Target sequence (HicB-like antitoxin of a toxin-antitoxin system, Patescibacteria group; possibly one domain of the protein): MVKQLILTTKIWKEGRWFVAYSPEFEVASQGKTKEEAEKNLKIAINLFLETAKKKGTLLQILKESGFIKEKNDWLMPSIIIFPFEVKV
Starting antibody, variable domains of the heavy and light chains: VH: DVQLQQSGAELVRPGASVKLSCKASGYTFTSPKMHWVKQTPVHGLEWIGAIDLDSGNSAYSQKFKGKATKTADKSSSTAYMELRSLTSEDSAVYYCTIFAVSYFGLAYWGQGTLVTVSS VL: DIVMTQSPKSMSMSVGERVTLSCKASENVLNLVSWYQQKPEQSPKLLIYGASNRATGVPDRFTGSGSATDFTLTLSSVQAEDLADYYCGQVLSYPRTFGAGTKLELK

The predicted pose of the binder on its target:
């Protein structure tokens, strides 16, 4: 039923490590490079989703994380990005 | 420097409801999510659920669906949890806690609220 | 749910002894395990995150290790202030789950 999910990912450097984070499920990972951190995050998210599917809680977790089911697909939560100018 | 201040101890009768609060400071309340954890000597630490204070979306452990309802007031940076139909099994210390990305886990904890359910 | 199994339930120690606490997960949790210290009438305090990283201010006598399903917390030389309950918890999956704890007591 669920074919593909689009997730938010933030990656940044903390000290010697890159940290990767997916806020939808509050899953984080790290790596020595940006690419390694992203790879480790995908592994963790896939395992998170596989565990939820085995337990029968995947659809509940998607709804609880703000995904919206539209016809045959799950849509990620709405995200708005706009420039914001401030005087400093 | 994140601080979580919880409401005071509650002494309540069986069958009643109680509403606990957790006020956050030192970060924007809209992120991260606020989590709730129950602690008893018998069962130890049990995750109840979390609420995203921007969207109002709530996740619950199956054990606590129907027992606990989470809400939030974004303007006051306060999360609430209501426990209904109280029994002696609901007597516990209840913590609020926050997932900290830099610590890859639940890192900031409130001081706890003792709930005692007695006849 | 992922079950986190801690052993021993309790342990009596003398100051200066080396202590090893065990935490086993029923399913692969990668390295997404935290260790907490809880003293009487206090909230849990994060000691170790990501299985092996010390939180800010945690003394280096605390060492976490392990991955996948088998995790340990080691105190190289127990101090009087380390007498507390210790919990592991996983943050890979919902629900977040914790072990039953290990009580560390002074002999």
């Amino acid at each position: 039923m669920v074919k593909q999910l689009i997730l938010t990912t933030k990656i940044w450097k903390e000290g010697r490590w890159f940290v990767a984070y997916s806020p939808e499920f509050e899953v984080a990972s790290q790596g020595k490079t940006k690419e390694e951190a992203e790879k480790n995050l995908k592994i963790a998210i896939n395992l998170f989703l596989e565990t939820a599917k085995k337990k029968g809680t995947l659809l509940q977790i998607l709804k609880e994380s703000g995904f919206i089911k539209e016809k045959n697909d799950w849509l990620m939560p709405s995200i708005i990005i706009f420039p914001f100018e401030v005087k400093v | 420097d994140v601080q979580l201040q919880q409401s005071g101890a509650e002494l309540v009768r069986p069958g009643a409801s109680v509403k606990l609060s957790c006020k956050a400071s030192g970060y924007t309340f809209t992120s991260p999510k606020m989590h709730w954890v129950k602690q008893t000597p018998v069962h130890g630490l049990e995750w109840i659920g979390a609420i995203d204070l921007d969207s109002g979306n709530s996740a619950y452990s199956q054990k606590f669906k129907g027992k606990a309802t989470k809400t939030a007031d974004k303007s006051s940076s306060t999360a609430y949890m209501e426990l209904r139909s109280l029994t002696s099994e609901d007597s516990a210390v209840y913590y609020c806690t926050i997932f900290a990305v830099s610590y890859f886990g639940l890192a900031y904890w409130g001081q706890g609220t003792l709930v005692t359910v007695s006849s | 749910d992922i079950v986190m199994t801690q052993s021993p339930k309790s342990m009596s120690m003398s100051v200066g002894e080396r202590v090893t606490l065990s935490c086993k997960a029923s399913e692969n949790v990668l390295n997404l395990v935290s260790w907490y210290q809880q003293k009487p009438e206090q909230s849990p305090k994060l000691l170790i995150y990501g299985a092996s990283n010390r939180a800010t201010g945690v003394p280096d006598r605390f060492t976490g290790s392990g991955s996948a399903t088998d995790f340990t917390l080691t105190l190289s030389s127990v101090q009087a202030e380390d007498l507390a309950d210790y919990y592991c918890g996983q943050v890979l999956s919902y629900p977040r789950t914790f072990g039953a704890g290990t009580k560390l007591e002074l002999k």

The target is a HicB-like antitoxin, and the binder is an antibody Fv. Residues are numbered sequentially along each chain. The structures and binding effects described here are all computed; none has been measured.

The site combines strands and loops with helical surface. In the starting model the heavy chain covers the strands. Its K33 hydrogen-bonds to the backbone of target E24 and packs on E26, H35 hydrogen-bonds to E26, and F99, V101 and F104 in CDR-H3 lie over W12, V19, Y21, E26 and A28 to Q30. S102 hydrogen-bonds to E14. The light chain covers a helix: L30 and L92 pack on A44 and L47, Y94 packs on F48, and D1 forms a salt bridge with K55. R96 reaches back to the backbone of F25 and E26.

Each trial below is compared with the parent sequence, meaning the best design so far. Mutations are carried forward only when they are predicted to improve on it.

## Trial 1: light E27Q

Light E27, in CDR-L1, makes only slight contact with target T51. The mutation replaces its acid with the neutral amide of similar size. Following E27Q, this binder is predicted to bind the target about as strongly as before, and the parent sequence stays. Q27 now hydrogen-bonds to T51. One more polar contact at this thinly covered spot probably adds little.

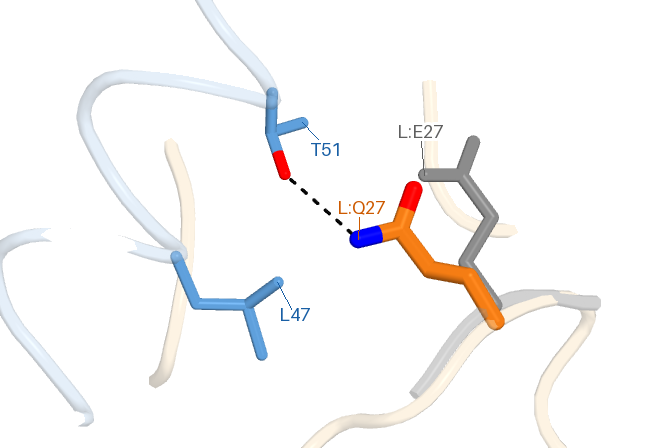
Light E27Q beside target residues L47 and T51, with the old side chain in gray, the new one in orange and the target in blue. Dashes in these pictures mark polar contacts in a single prediction; a bond that most other predictions lack is treated as absent in the text.

## Trial 2: light E27R

The same position, again starting from E27, now receives a long, positively charged side chain. Following E27R, the complex with the target is predicted to be less stable, so the mutation is dropped. The model does not settle where R27 sits. A likely reason is charge: the nearby helix carries lysines, including K54 and K55, which would not welcome another positive group.

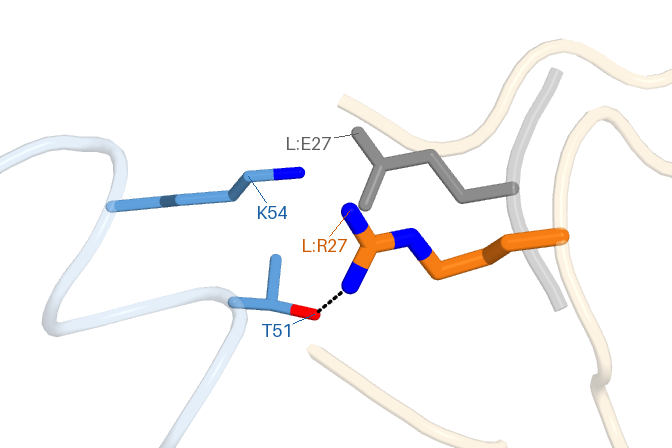
Light E27R beside target residues T51 and K54.

## Trial 3: heavy K33H

Heavy K33, in CDR-H1, hydrogen-bonds to the backbone of target E24 and packs on E26. Histidine is shorter and mostly uncharged at neutral pH. Following K33H, this binder is expected to bind the target much less tightly than the parent sequence, which is kept. H33 has no well-defined placement in the model. Lysine's reach and positive charge probably suit this acidic stretch, and histidine supplies less of both.

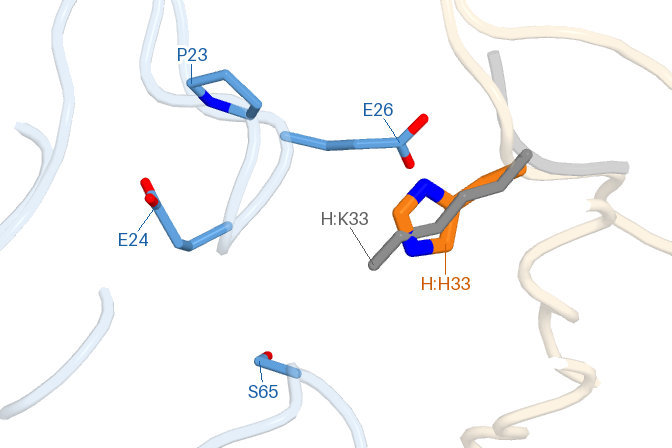
Heavy K33H near target residues P23, E24, E26 and S65.

## Trial 4: heavy N57L

Heavy N57, in CDR-H2, lies at the margin of the interface, lightly touching target E64, S65 and G66. The mutation swaps a polar side chain for a greasy one. Following N57L, this binder is predicted to bind the target about as strongly as before, and the parent sequence is unchanged. L57 makes the same light contacts, which suggests that side-chain polarity matters little at this margin.

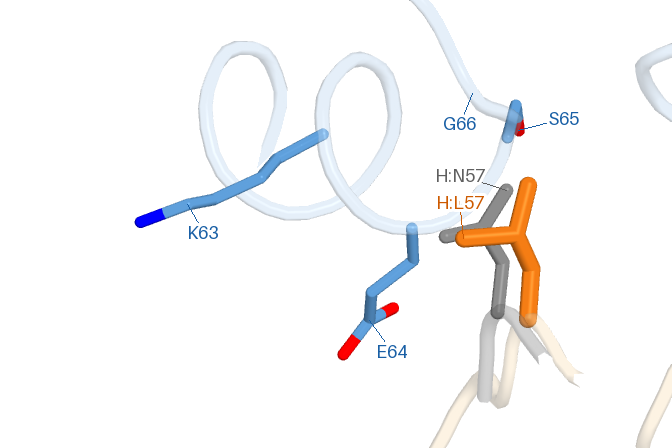
Heavy N57L near target residues K63, E64, S65 and G66.

## Trial 5: heavy S102D/light L92G

Two mutations arrive together. Heavy S102 hydrogen-bonds to target E14, and light L92 packs on A44 and L47. Following S102D/L92G, the complex with the target is predicted to be about equally stable, so neither change is carried forward. D102 places a negative charge close to that of E14, and G92 keeps only a faint contact with F48, while light Y94 additionally packs on I61. The contacts alone would suggest a loss, and they do not explain why none is predicted.

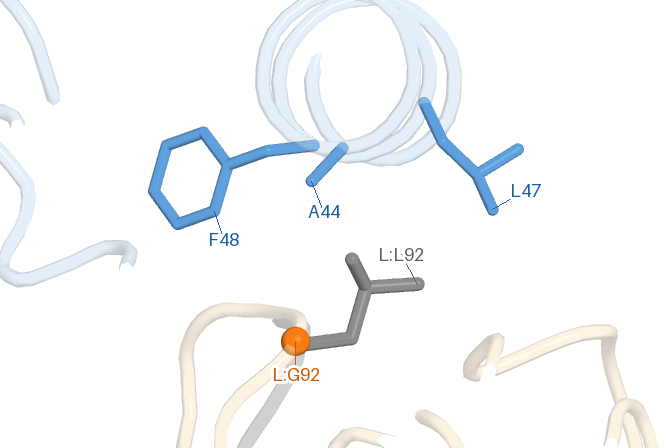
Light L92G near target residues A44, L47 and F48.

## Trial 6: light Y94R

Light Y94, in CDR-L3, packs on target F48. Arginine gives up the aromatic ring for a long, charged side chain. Following Y94R, this binder is expected to bind the target more tightly than the parent sequence, and R94 is carried forward. It still packs on F48, adds I61, and hydrogen-bonds to the backbone of E24. The backbone of heavy Y60 also gains hydrogen bonds to Q60 and E64. Arginine probably suits this spot because its long carbon chain can pack on greasy residues while its charged end bonds to polar groups.

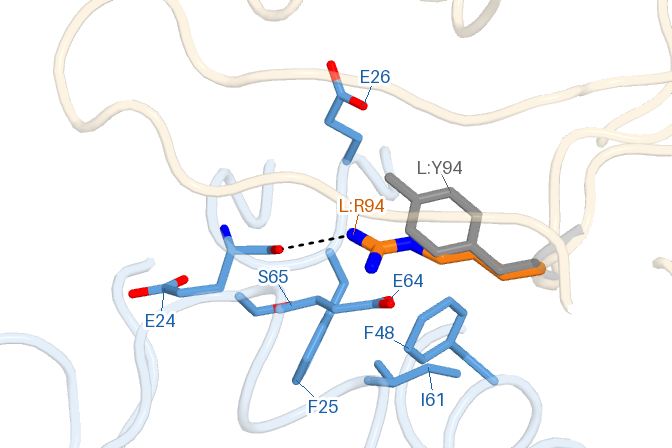
Light Y94R among target residues E24, F25, E26, F48, I61, E64 and S65.

## Trial 7: heavy S102M/light R94W

Heavy S102 still hydrogen-bonds to target E14, and light R94 has the contacts just described. Both are replaced, by methionine and tryptophan. Following S102M/R94W, this binder is predicted to bind the target about as strongly as before, and the parent sequence stays. M102 merely grazes E14. W94 packs on F25, F48 and I61, and its side chain hydrogen-bonds to the backbone of F25. The broad aromatic ring may make up for the lost charge, though the pairing hides each mutation's share.

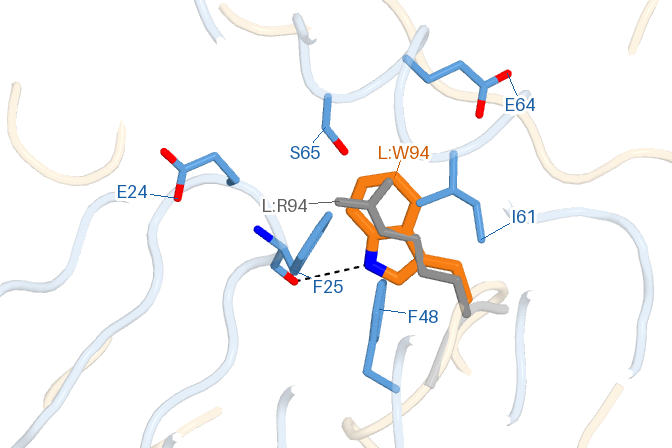
Light R94W among target residues E24, F25, F48, I61, E64 and S65.

## Trial 8: light L92Y

Light L92 packs on target A44 and L47. Here it alone changes, to a larger aromatic residue with a hydroxyl group. Following L92Y, the complex with the target is predicted to be far less stable, and L92 is retained. The model gives Y92 no dependable position. Tyrosine is probably too bulky for the space that leucine fills against the helix.

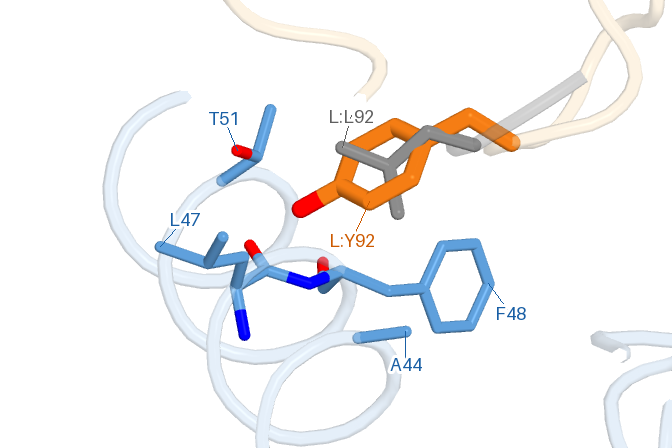
Light L92Y near target residues A44, L47, F48 and T51.

## Trial 9: heavy F99L/light R94Y

Heavy F99, in CDR-H3, packs on target Y21 and E26. Its mutation to leucine comes with the return of tyrosine at light 94, in place of R94. Following F99L/R94Y, this binder is expected to bind the target less tightly than the parent sequence, which is kept. L99 touches E26 but no longer Y21, and Y94 packs on F48 but not I61. Heavy Y60 loses both backbone hydrogen bonds. Leucine's smaller, non-aromatic side chain may cover Y21 less well, but the two effects cannot be separated.

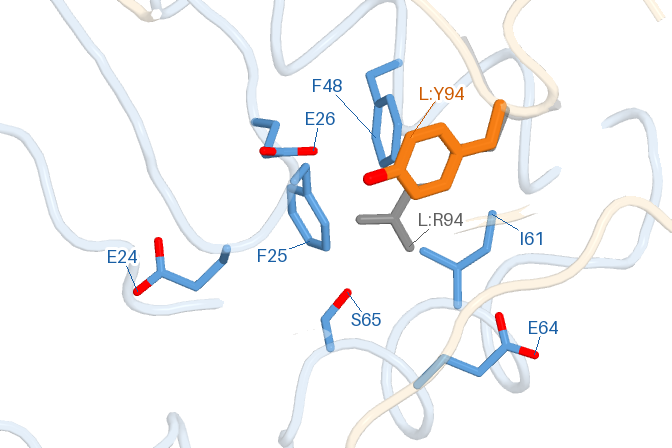
Light R94Y among target residues E24, F25, E26, F48, I61, E64 and S65.

## Trial 10: heavy S102T/light S93K

Heavy S102 hydrogen-bonds to target E14, while light S93 only skims F48 and T51. Following S102T/S93K, this binder is predicted to bind the target more weakly, so both mutations are dropped. T102 hardly meets E14. K93 packs on L47 and T51 and hydrogen-bonds to T51, yet R94 loses its bond to the backbone of E24, as does the Y60 backbone its bonds to Q60 and E64. A new positive charge beside the lysine-bearing helix may contribute, though S102T could too.

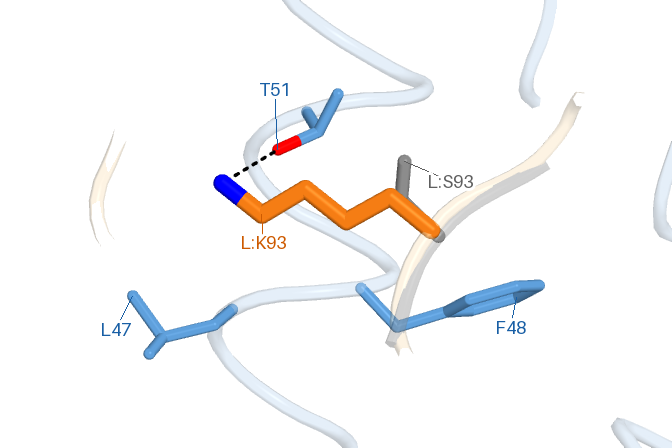
Light S93K near target residues L47, F48 and T51.

## Trial 11: light L30G/light L92Y

Light L30 packs on target I43, A44 and L47, next to L92 on A44 and L47. One mutation removes a greasy side chain and the other enlarges its neighbor. Following L30G/L92Y, the complex with the target is predicted to be far less stable, and the parent sequence remains. Neither new residue is placed with confidence. Losing leucine's greasy surface at position 30 probably does not help, but L92Y alone already carries a large predicted penalty, so the cost of L30G stays unknown.

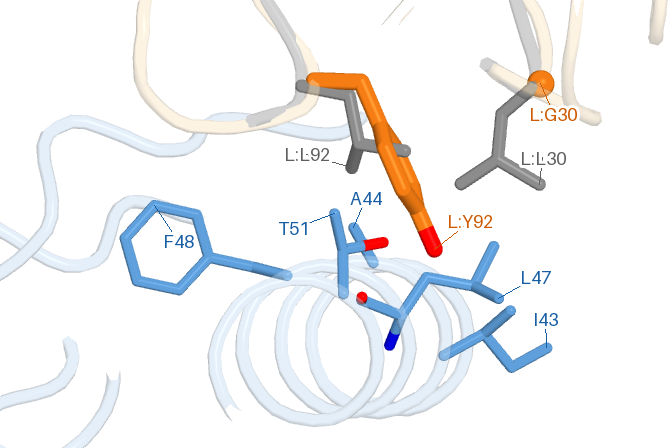
Light L30G/L92Y laid onto the parent's pose, near target residues I43, A44, L47, F48 and T51.

## Trial 12: heavy V101I/light L92F

Heavy V101 packs on target W12 and Y21, and light L92 on A44 and L47. Both mutations keep greasy character but add size. Following V101I/L92F, this binder is expected to bind the target less tightly than the parent sequence, so neither is adopted. I101 retains both contacts. F92 packs on L47 and F48 but leaves A44, L30 no longer packs on I43, and the Y60 backbone bonds disappear. The larger ring at 92 may crowd its surroundings, though V101I is not cleared of blame.

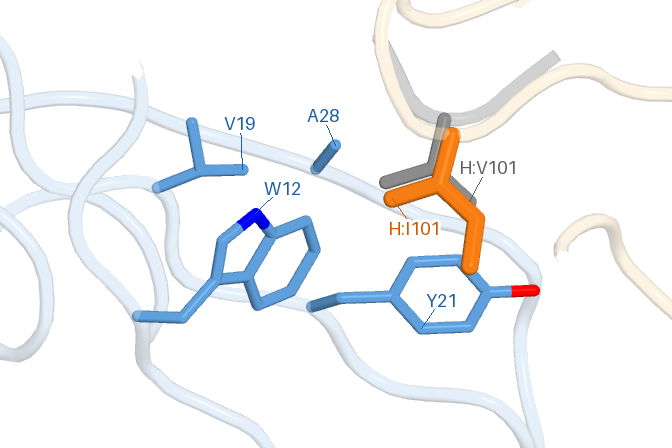
Heavy V101I near target residues W12, V19, Y21 and A28.

## Trial 13: heavy F99Y/light S93Y

Heavy F99 packs on target Y21 and E26; light S93 makes slight contact with F48 and T51. Both become tyrosine. Following F99Y/S93Y, this binder is predicted to bind the target more strongly, and the pair is carried forward. Y99 keeps its packing and hydrogen-bonds to the backbone of E26. Y93 packs on L47, F48 and T51, while R94 gives up its bond to the backbone of E24. Tyrosine offers both an aromatic face and a polar hydroxyl, which probably suits these mixed surfaces, but the pair's gain cannot be divided.

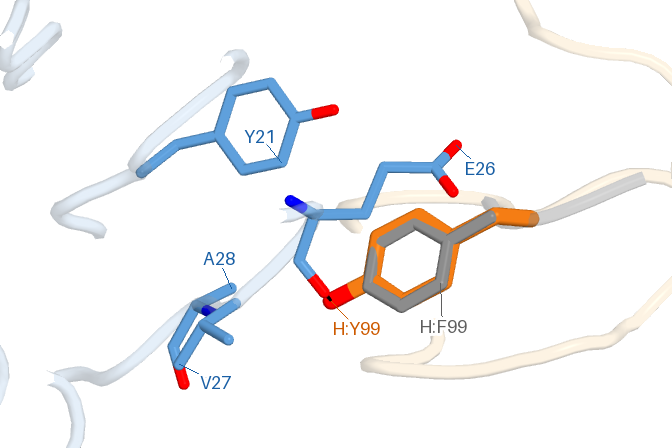
Heavy F99Y near target residues Y21, E26, V27 and A28.

## Trial 14: heavy S58T/light L32F

Heavy S58 brushes target E64, and light L32 lightly touches V27, A28 and A44. Both mutations add bulk. Following S58T/L32F, the complex with the target is predicted to be less stable, and the parent sequence stays. T58 changes little in contact, whereas F32 packs on all three of its neighbors. Meanwhile heavy K33 loses its bond to the backbone of P23, and Y99 its bond to that of E26. Fitting the larger ring may disturb these polar contacts, but the pairing leaves this open.

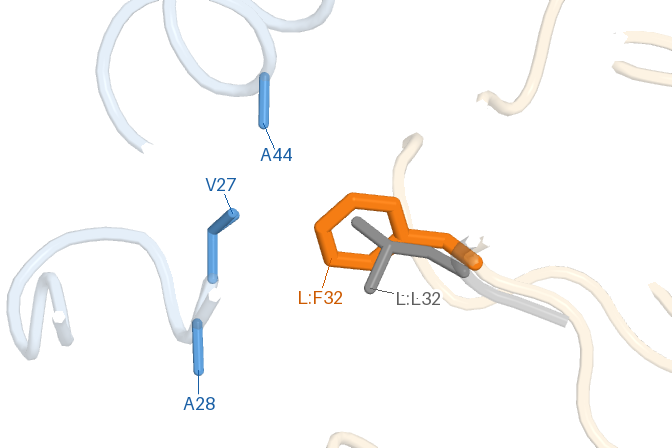
Light L32F near target residues V27, A28 and A44.

## Trial 15: heavy A59G/light L92N

Heavy A59 packs on target E64, and light L92 now packs on V27, A44 and L47. The mutations trim the first and make the second polar. Following A59G/L92N, this binder is expected to bind the target much less tightly than the parent sequence, which is kept. G59 and N92 retain only faint contacts, and the salt bridge from light D1 to K55 is lost. New salt bridges from light E27 to K55 and from R96 to E26 do not rescue the prediction. Polar asparagine is probably a poor match for this greasy patch, though A59G may share the cost.

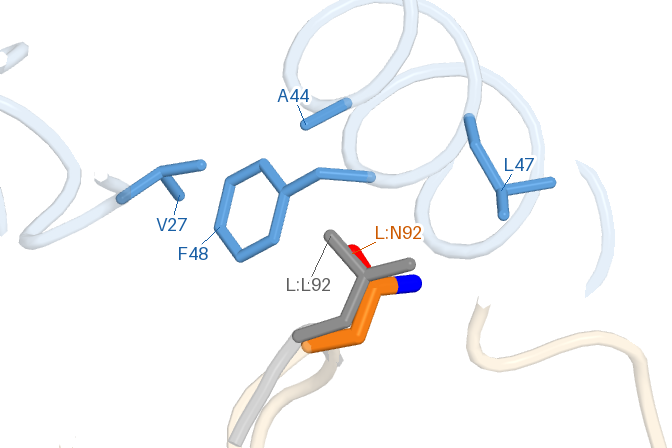
Light L92N near target residues V27, A44, L47 and F48.

## Trial 16: heavy V101P/heavy F104M

Heavy V101 packs on target W12 and Y21, and F104 on V19, A28, S29 and Q30. Both change within CDR-H3. Following V101P/F104M, the complex with the target is predicted to be more stable, and both mutations are carried forward. P101 keeps its two contacts, while M104 holds A28, S29 and Q30 but leaves V19. Y99 now also packs on A28, and light N53 hydrogen-bonds to Q30. Proline's restricted backbone may help hold the loop in place, but nothing here separates its effect from that of methionine.

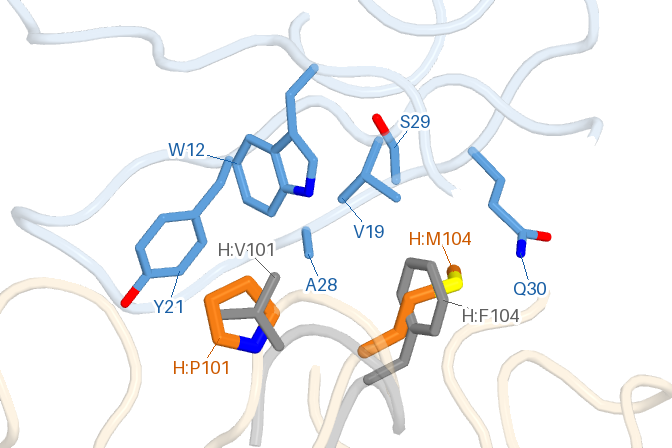
Heavy V101P/F104M among target residues W12, V19, Y21, A28, S29 and Q30.

## The final design

The best design carries heavy F99Y/V101P/F104M and light S93Y/Y94R, and is predicted to bind far more strongly than the starting antibody: VH: DVQLQQSGAELVRPGASVKLSCKASGYTFTSPKMHWVKQTPVHGLEWIGAIDLDSGNSAYSQKFKGKATKTADKSSSTAYMELRSLTSEDSAVYYCTIYAPSYMGLAYWGQGTLVTVSS VL: DIVMTQSPKSMSMSVGERVTLSCKASENVLNLVSWYQQKPEQSPKLLIYGASNRATGVPDRFTGSGSATDFTLTLSSVQAEDLADYYCGQVLYRPRTFGAGTKLELK

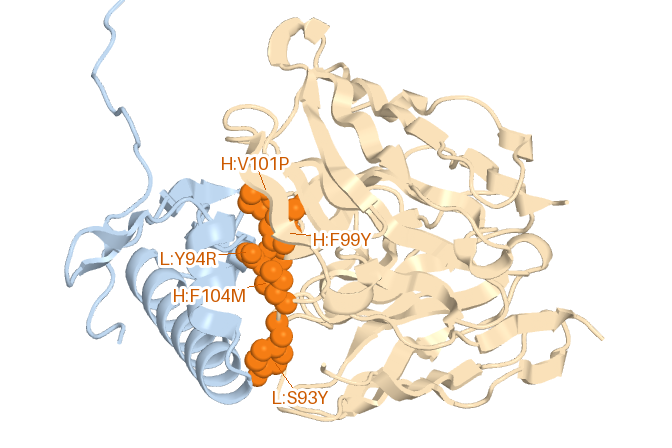
The whole final complex, with the target in pale blue, the binder in pale orange and the side chains that differ from the start as orange spheres.

## What this target wants from a binder

On the strands, the predictions favor an aromatic residue at heavy 99, with tyrosine the best seen, and compact or flexible greasy residues at 101 and 104. All three lessons rest on paired mutations. Heavy K33 is the clearest requirement: a long, positive side chain beside E24 and E26. Heavy S102 is less telling, since its bond to E14 can go without a predicted loss in some pairings.

On the helix, the predictions favor leucine at light 92. Tyrosine there is heavily penalized even alone, and phenylalanine and asparagine fare poorly in pairs; glycine passed once, in an earlier parent and in company. Light L30 also covers this patch, but its own worth was never isolated. Light 94 favors arginine over tyrosine, with tryptophan a possible alternative, and light 93 appears to favor tyrosine over lysine.

The predictions advise against adding positive charge near the helix lysines, most clearly at light 27, and against bulk or polarity at light 92. Changes at the margin, such as heavy N57L, promise little. Heavy H35, light D1 and light R96 hold polar contacts in the final model, but they were never varied, so their importance remains an assumption.